User: The target is a DUF3885 domain-containing protein, and the binder is a 69-residue minibinder.

Target: MRLNEYMLETFPNLELRPPLFYNGDIGIRFRLGVNYDCNNIYENCPYLEGVYNRAITLFRSLHATEDDIYIVVDVNEYADGETFKHKLNIFSKYVKAKSDLFKLQKNTIPYVFPEDNKDGVYKMHRYILKCKVSDLKYIPMLKAICNQDMGIKPHIFHRVYFINSNKNTIFHVYDDRGCDVLATSPNTIRDVYHTYKDWILEYDRNKIDKVFN

Starting design: DRFVDLEFPGLTVRFRRTRRSRRIADRLIDKLSYAAPLIESGEGLPDIFAFIPRFFRNLGTEFSFRFRR

In silico complex, binder last:
Amino acid sequence: MRLNEYMLETFPNLELRPPLFYNGDIGIRFRLGVNYDCNNIYENCPYLEGVYNRAITLFRSLHATEDDIYIVVDVNEYADGETFKHKLNIFSKYVKAKSDLFKLQKNTIPYVFPEDNKDGVYKMHRYILKCKVSDLKYIPMLKAICNQDMGIKPHIFHRVYFINSNKNTIFHVYDDRGCDVLATSPNTIRDVYHTYKDWILEYDRNKIDKVFN
Amino acid sequence: DRFVDLEFPGLTVRFRRTRRSRRIADRLIDKLSYAAPLIESGEGLPDIFAFIPRFFRNLGTEFSFRFRR
Repeated sequence: MRLNEYMLETFPNLELRPPLFYNGDIGIRFRLGVNYDCNNIYENCPYLEGVYNRAITLFRSLHATEDDIYIVVDVNEYADGETFKHKLNIFSKYVKAKSDLFKLQKNTIPYVFPEDNKDGVYKMHRYILKCKVSDLKYIPMLKAICNQDMGIKPHIFHRVYFINSNKNTIFHVYDDRGCDVLATSPNTIRDVYHTYKDWILEYDRNKIDKVFN
Repeated sequence: DRFVDLEFPGLTVRFRRTRRSRRIADRLIDKLSYAAPLIESGEGLPDIFAFIPRFFRNLGTEFSFRFRR
């Protein structure tokens, strides 16, 4: 099934863009980064190890190895047709089976912030790959996403959505600060809510508690 | 000329103009978008304050920001 057809059937009226948690009806926002110290950021520092542990733990709690997922990567194109061509290697770097790469799809969509694109020069390219969770090197991929804007390599600067078509969930780590989880019903992710309740961002806790209590 | 001003509801961010200013601006807008409804309402601002200095520190770019009422 194509992503657009899946999204219309499963998440009708959802805009797949930031701020994802506030765009959906049923969701959780988790804090990944605890005790950030700008003087103590380096490869595998204690801060980042905590970030990685939470991101990986949440991914594992939301996905079974046999599940089908859409990996959605949004790449901005700036003026003069600039693209991040070397960033297209995300799929070849983090997807185990080369045969899956022939299924890669690309859509050009309007820039996500139309108020900053009055001249129409900015575009967004949405790359979509459907694969099994077992085909994904999700541990190093999640670490690379968490490394963005930290001065740590390897890194992925692009927005990445993991859309589980078996569980009907969306998982999005926006950087080392946190991640969003959307679902089609509270029961789908109620166990995750209870198990990782201490990781819920405090600012959003009351709103989230109303959905799951 | 020497600086770029980014205007958000309730917040102005200023940083030194370079050849990468458009990409820096887009990156910051994306990173602040996770709190856009809260910026408009004035809620949730403390976490955003901590992010802005580290974002520009990691880039090595001169910056400032101020809030509007």

What is the site like?

Model: It mixes aromatic residues, including Tyr78, Phe113 and Tyr203, with acidic loops and basic strand residues such as Arg159. The binder meets it with two helices, chiefly the first. All structures and binding effects here are computed predictions, not measurements. Each trial is compared with the parent, the best design so far.

User: What does Ile29 to Met do in the binder's first helix?

Model: It is predicted to be neutral, so the parent stays. Either hydrophobic side chain rests against target Phe113.

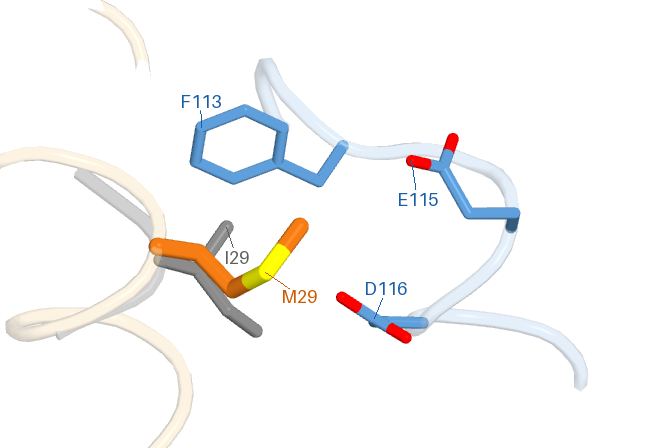
Ile29 to Met near target Phe113, with the old side chain gray, the new one orange and target residues blue. In every panel, a dashed line is a polar contact in that particular model; some don't hold up in repeat predictions, and the text doesn't count them.

User: And Ser33 to Met with Tyr34 to Met, further along?

Model: The pair ranks about level and is not kept. Binder residue 33 trades target Phe113 for Pro18, while Met34 loses target His172 but still touches Pro18 and Tyr174.

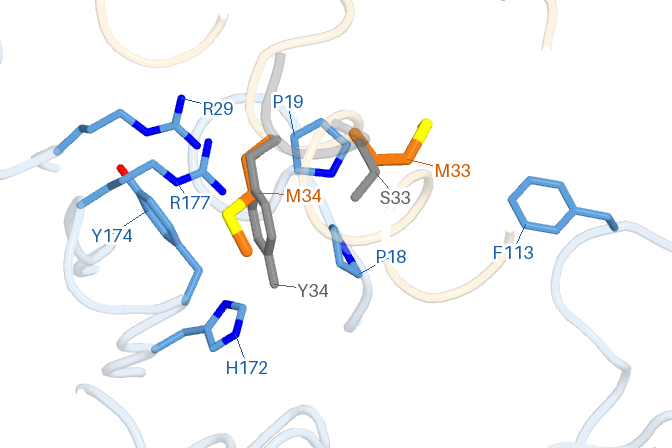
Ser33 to Met and Tyr34 to Met, with target Pro18, Phe113, His172 and Tyr174.

User: What about Gly44 to Leu in the connecting loop, with Asp47 to Asn in the second helix?

Model: This trial ranks lower, and its placement on the target is uncertain. Asn lacks the charge that pairs Asp47 with target Arg31, and replacing glycine may strain the loop. Either could be responsible.

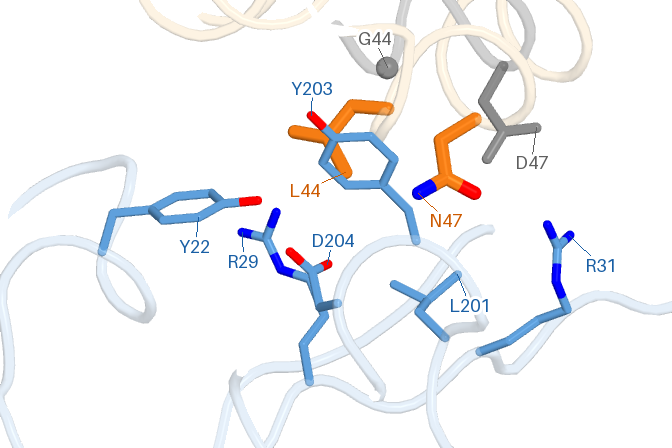
Gly44 to Leu and Asp47 to Asn, overlaid on the parent's pose near target Arg31 and Tyr203.

User: How does Arg27 to Pro with Arg54 to Met fare, one swap in each helix?

Model: It is predicted to be strongly deleterious, with no reliable binding geometry. In the parent, these arginines form salt bridges with target Asp149 and Asp176, respectively. Both charges disappear, and proline may also distort the first helix.

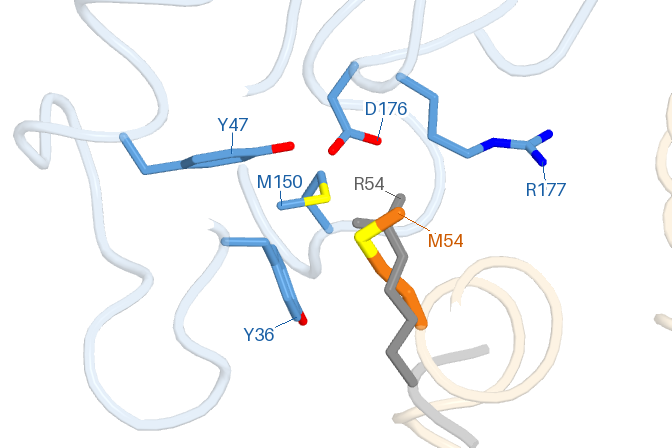
Arg54 to Met, overlaid on the parent's pose near target Tyr36 and Asp176.

User: What happens with Tyr34 to Met alone?

Model: Predicted affinity is about unchanged, and the parent stands. Met34 retains packing against target Tyr174 and a backbone hydrogen bond to target Arg29, suggesting that the tyrosine's bond to His172 is dispensable.

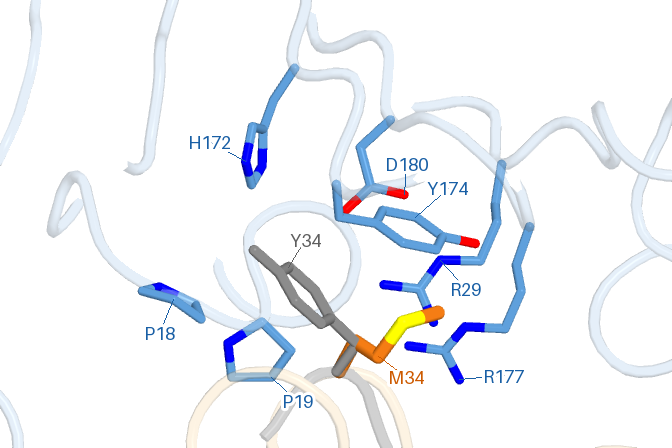
Tyr34 to Met beside target Arg29, His172 and Tyr174.

User: And Arg22 to Met in the first helix, with Glu43 to Tyr in the loop?

Model: These swaps are expected to reduce affinity. In the parent, Arg22 only grazes the target, while Glu43 hydrogen-bonds to target Tyr203. The variant cannot be placed with confidence, so the cause is unclear.

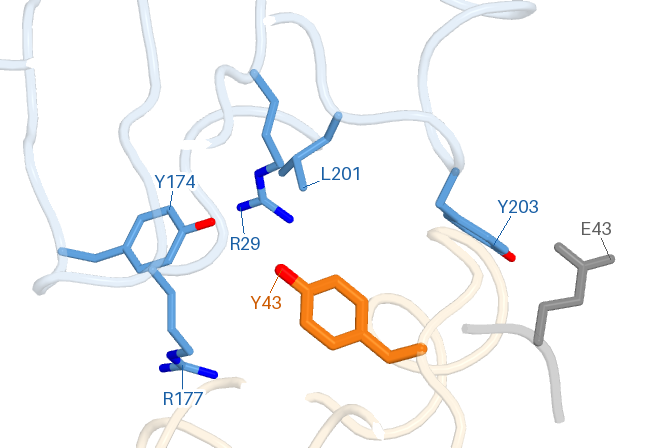
Glu43 to Tyr, overlaid on the parent's pose near target Tyr203.

User: What about Glu43 to Val with Arg54 to Met?

Model: The variant ranks lower, without a dependable pose. These hydrophobic side chains cannot reproduce the hydrogen bond to target Tyr203 or the salt bridge to Asp176, though neither loss is tested alone.

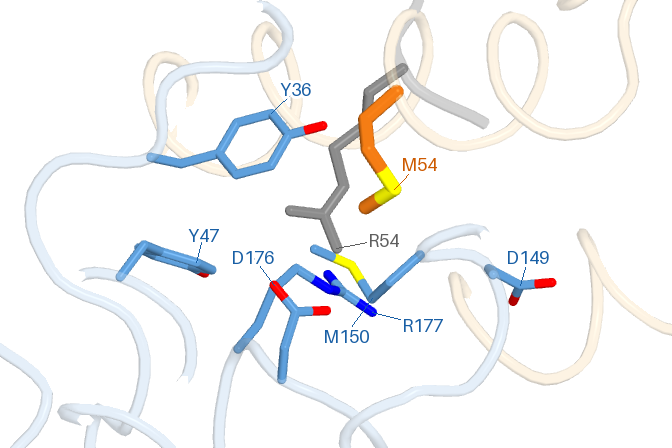
Arg54 to Met near target Tyr36 and Asp176.

User: And Arg23 to Val in the first helix, with Phe51 to Leu in the second?

Model: That is predicted to be deleterious. The parent's Arg23 lies against target Tyr78 and Phe84, and its Phe51 against target Arg177. Smaller side chains may cover these less well, but the new pose is uncertain.

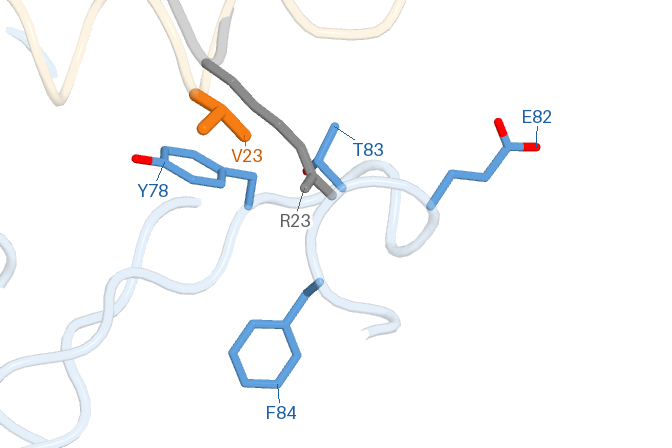
Arg23 to Val near target Tyr78 and Phe84.

User: What do Tyr34 to Asp and Leu38 to Tyr do in the first helix?

Model: Together they rank higher and become the parent. Asp34 gives up target Pro18 and His172 but gains a salt bridge to Arg159. Tyr38 preserves leucine's packing against target Tyr203 and adds a hydrogen bond to Asp204. Both polar pairings plausibly help, and the credit cannot be divided.

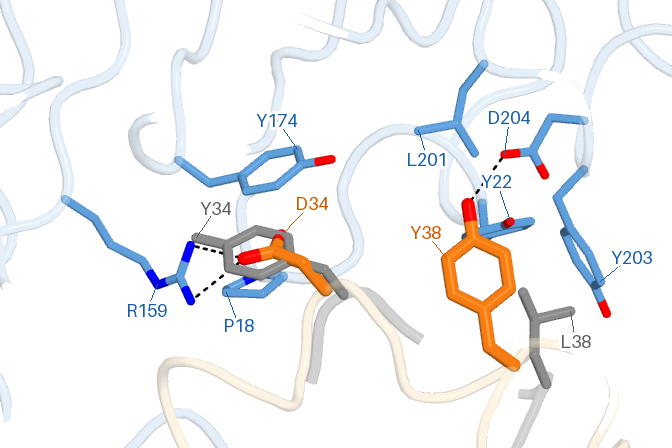
Tyr34 to Asp and Leu38 to Tyr, with target Arg159, Tyr203 and Asp204.

User: How about Asp26 to Ser, earlier in that helix?

Model: It is expected to enhance affinity greatly and is carried forward. Ser26 keeps the contacts with target Tyr78 and Tyr122 and adds a hydrogen bond to Asp116. A small, neutral hydroxyl probably suits this spot better than a negative charge near that aspartate.

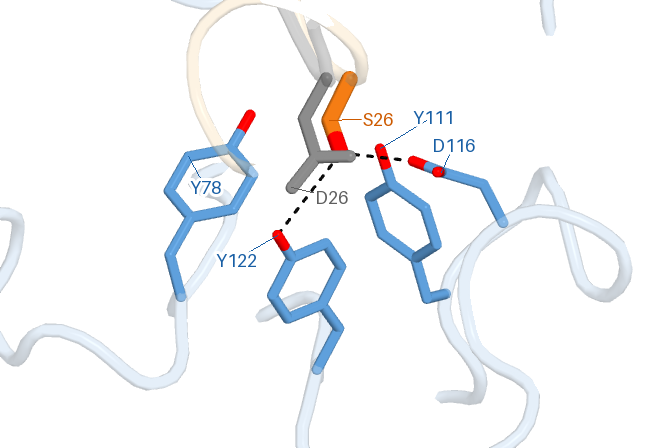
Asp26 to Ser among target Tyr78, Asp116 and Tyr122.

User: And Arg20 to Asn, in the loop before that helix, with Ile29 to Arg?

Model: The pair is predicted to be beneficial, and both swaps are kept. Asn20 loses a salt bridge to target Glu82. Binder Arg29 still lies against target Phe113, but also reaches Glu115 and pairs with Asp116. Its long, positively charged side chain seems suited to this aromatic and acidic patch, although its effect is not isolated.

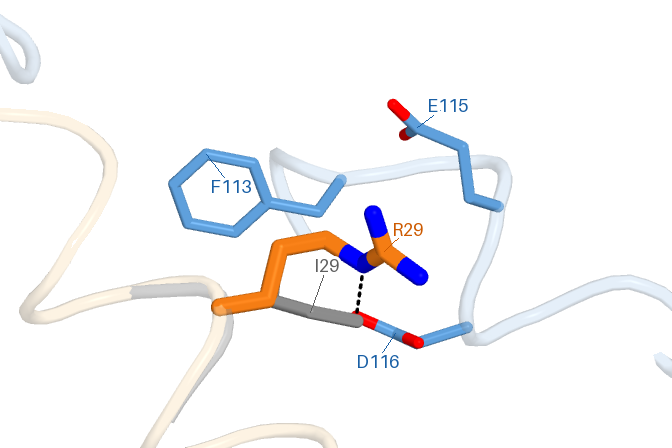
Ile29 to Arg beside target Phe113, Glu115 and Asp116.

User: What does Arg57 to Val do in the second helix?

Model: The ranking hardly moves, so Arg57 stays. It only brushes target Cys38, and valine makes no lasting contact, so there is apparently little to lose.

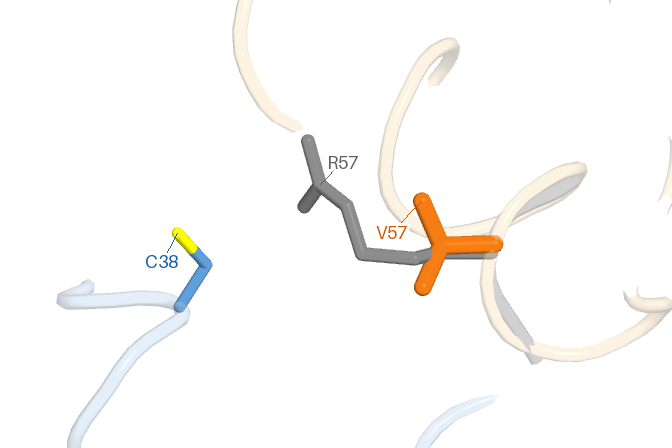
Arg57 to Val near target Cys38.

User: And Arg22 to Gly with Tyr38 to Arg?

Model: This trial ranks far lower. In this parent, Arg22 bonds to target Asp119, Tyr122 and the Asp116 backbone, whereas glycine scarcely reaches Tyr122. Arg38 loses the tyrosine's packing against target Tyr203 and its hydrogen bonds to target Arg29 and Asp204. Both ends of the helix thus lose contacts, and glycine may also destabilize it.

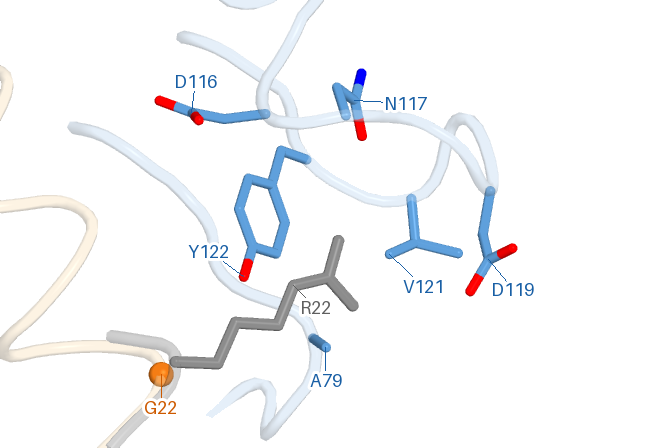
Arg22 to Gly near target Asp116, Asp119 and Tyr122.

User: What about reversing a charge with Arg27 to Glu?

Model: The swap is predicted to be neutral and is not adopted. Glu27 leaves target Gln148, Asp149 and Phe157 for Tyr78. Binder Lys31 picks up the salt bridge to Asp149, which may compensate.

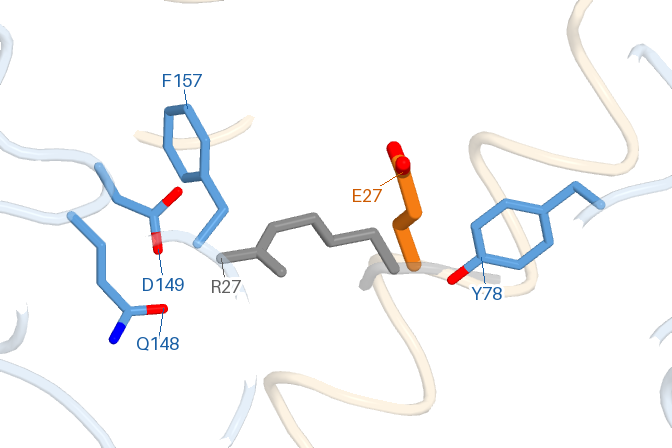
Arg27 to Glu with target Tyr78, Gln148, Asp149 and Phe157.

User: And Arg27 to Lys with Lys31 to Tyr, one turn apart?

Model: They are expected to reduce affinity. Lys27 also shifts to target Tyr78. Tyr31 hydrogen-bonds to target Asp149 but loses lysine's salt bridge to Asp175. Since position 27 tolerates glutamate, losing Lys31 is the likelier cause, though that remains an inference.

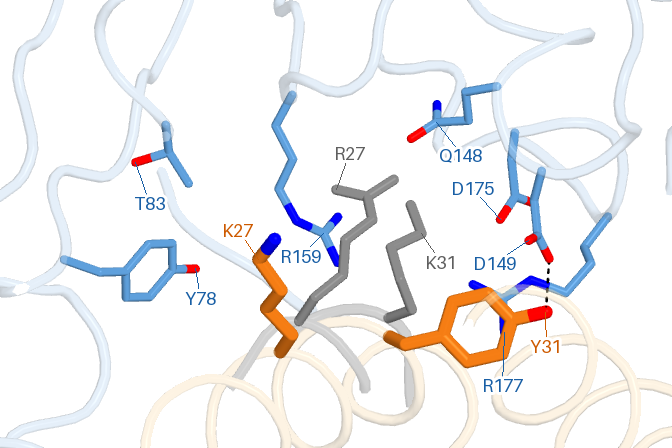
Arg27 to Lys and Lys31 to Tyr, with target Tyr78, Asp149 and Asp175.

User: How does Ser26 to Tyr fare?

Model: It ranks lower, so serine stays. The ring touches target Tyr78, Tyr111 and Tyr122, but the hydrogen bond to Tyr122 disappears. Binder Arg29 and Asp30 also lose some packing, suggesting that the extra bulk displaces its neighbors.

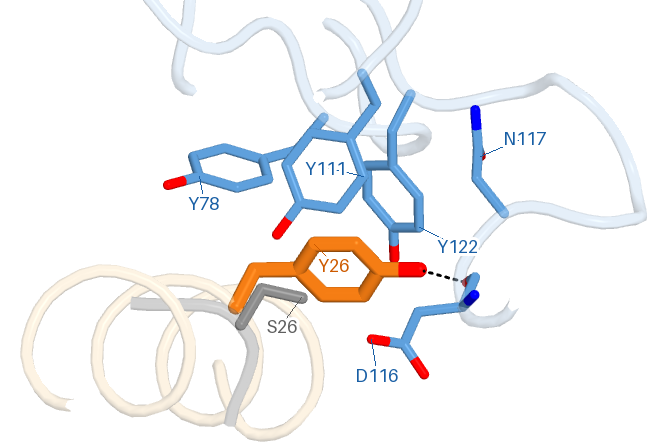
Ser26 to Tyr among target Tyr78, Tyr111 and Tyr122.

User: Which design ranks highest overall?

Model: The one combining Arg20 to Asn, Asp26 to Ser, Ile29 to Arg, Tyr34 to Asp and Leu38 to Tyr. It ranks far higher than the start, with a confidently predicted interface.

Final design: DRFVDLEFPGLTVRFRRTRNSRRIASRLRDKLSDAAPYIESGEGLPDIFAFIPRFFRNLGTEFSFRFRR

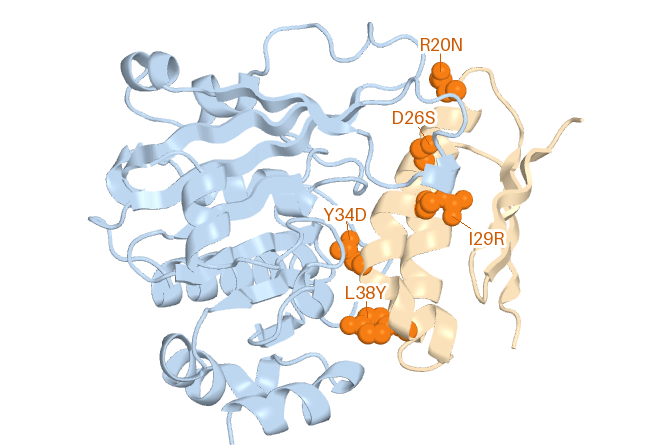
The final complex, with the target pale blue, the binder pale orange and side chains changed from the start as orange spheres.

User: What does this target want from a binder?

Model: The predictions favor a first helix that matches local charge: binder Arg22, Arg29 and Lys31 facing target Asp119, Asp116 and Asp175, and binder Asp30 and Asp34 facing target Arg159. They favor tyrosine at 38, which both packs and hydrogen-bonds, and a small, neutral, polar residue at 26, the only gain traced to a single swap. In the second helix, Asp47, Phe51 and Arg54 appear worth keeping, though that evidence comes from paired swaps.

Position 57 tolerates valine, and 27 tolerates glutamate. The predictions argue against acid or bulk at 26 and, less directly, against proline or glycine in the first helix and uncharged replacements at 31, 47 or 54.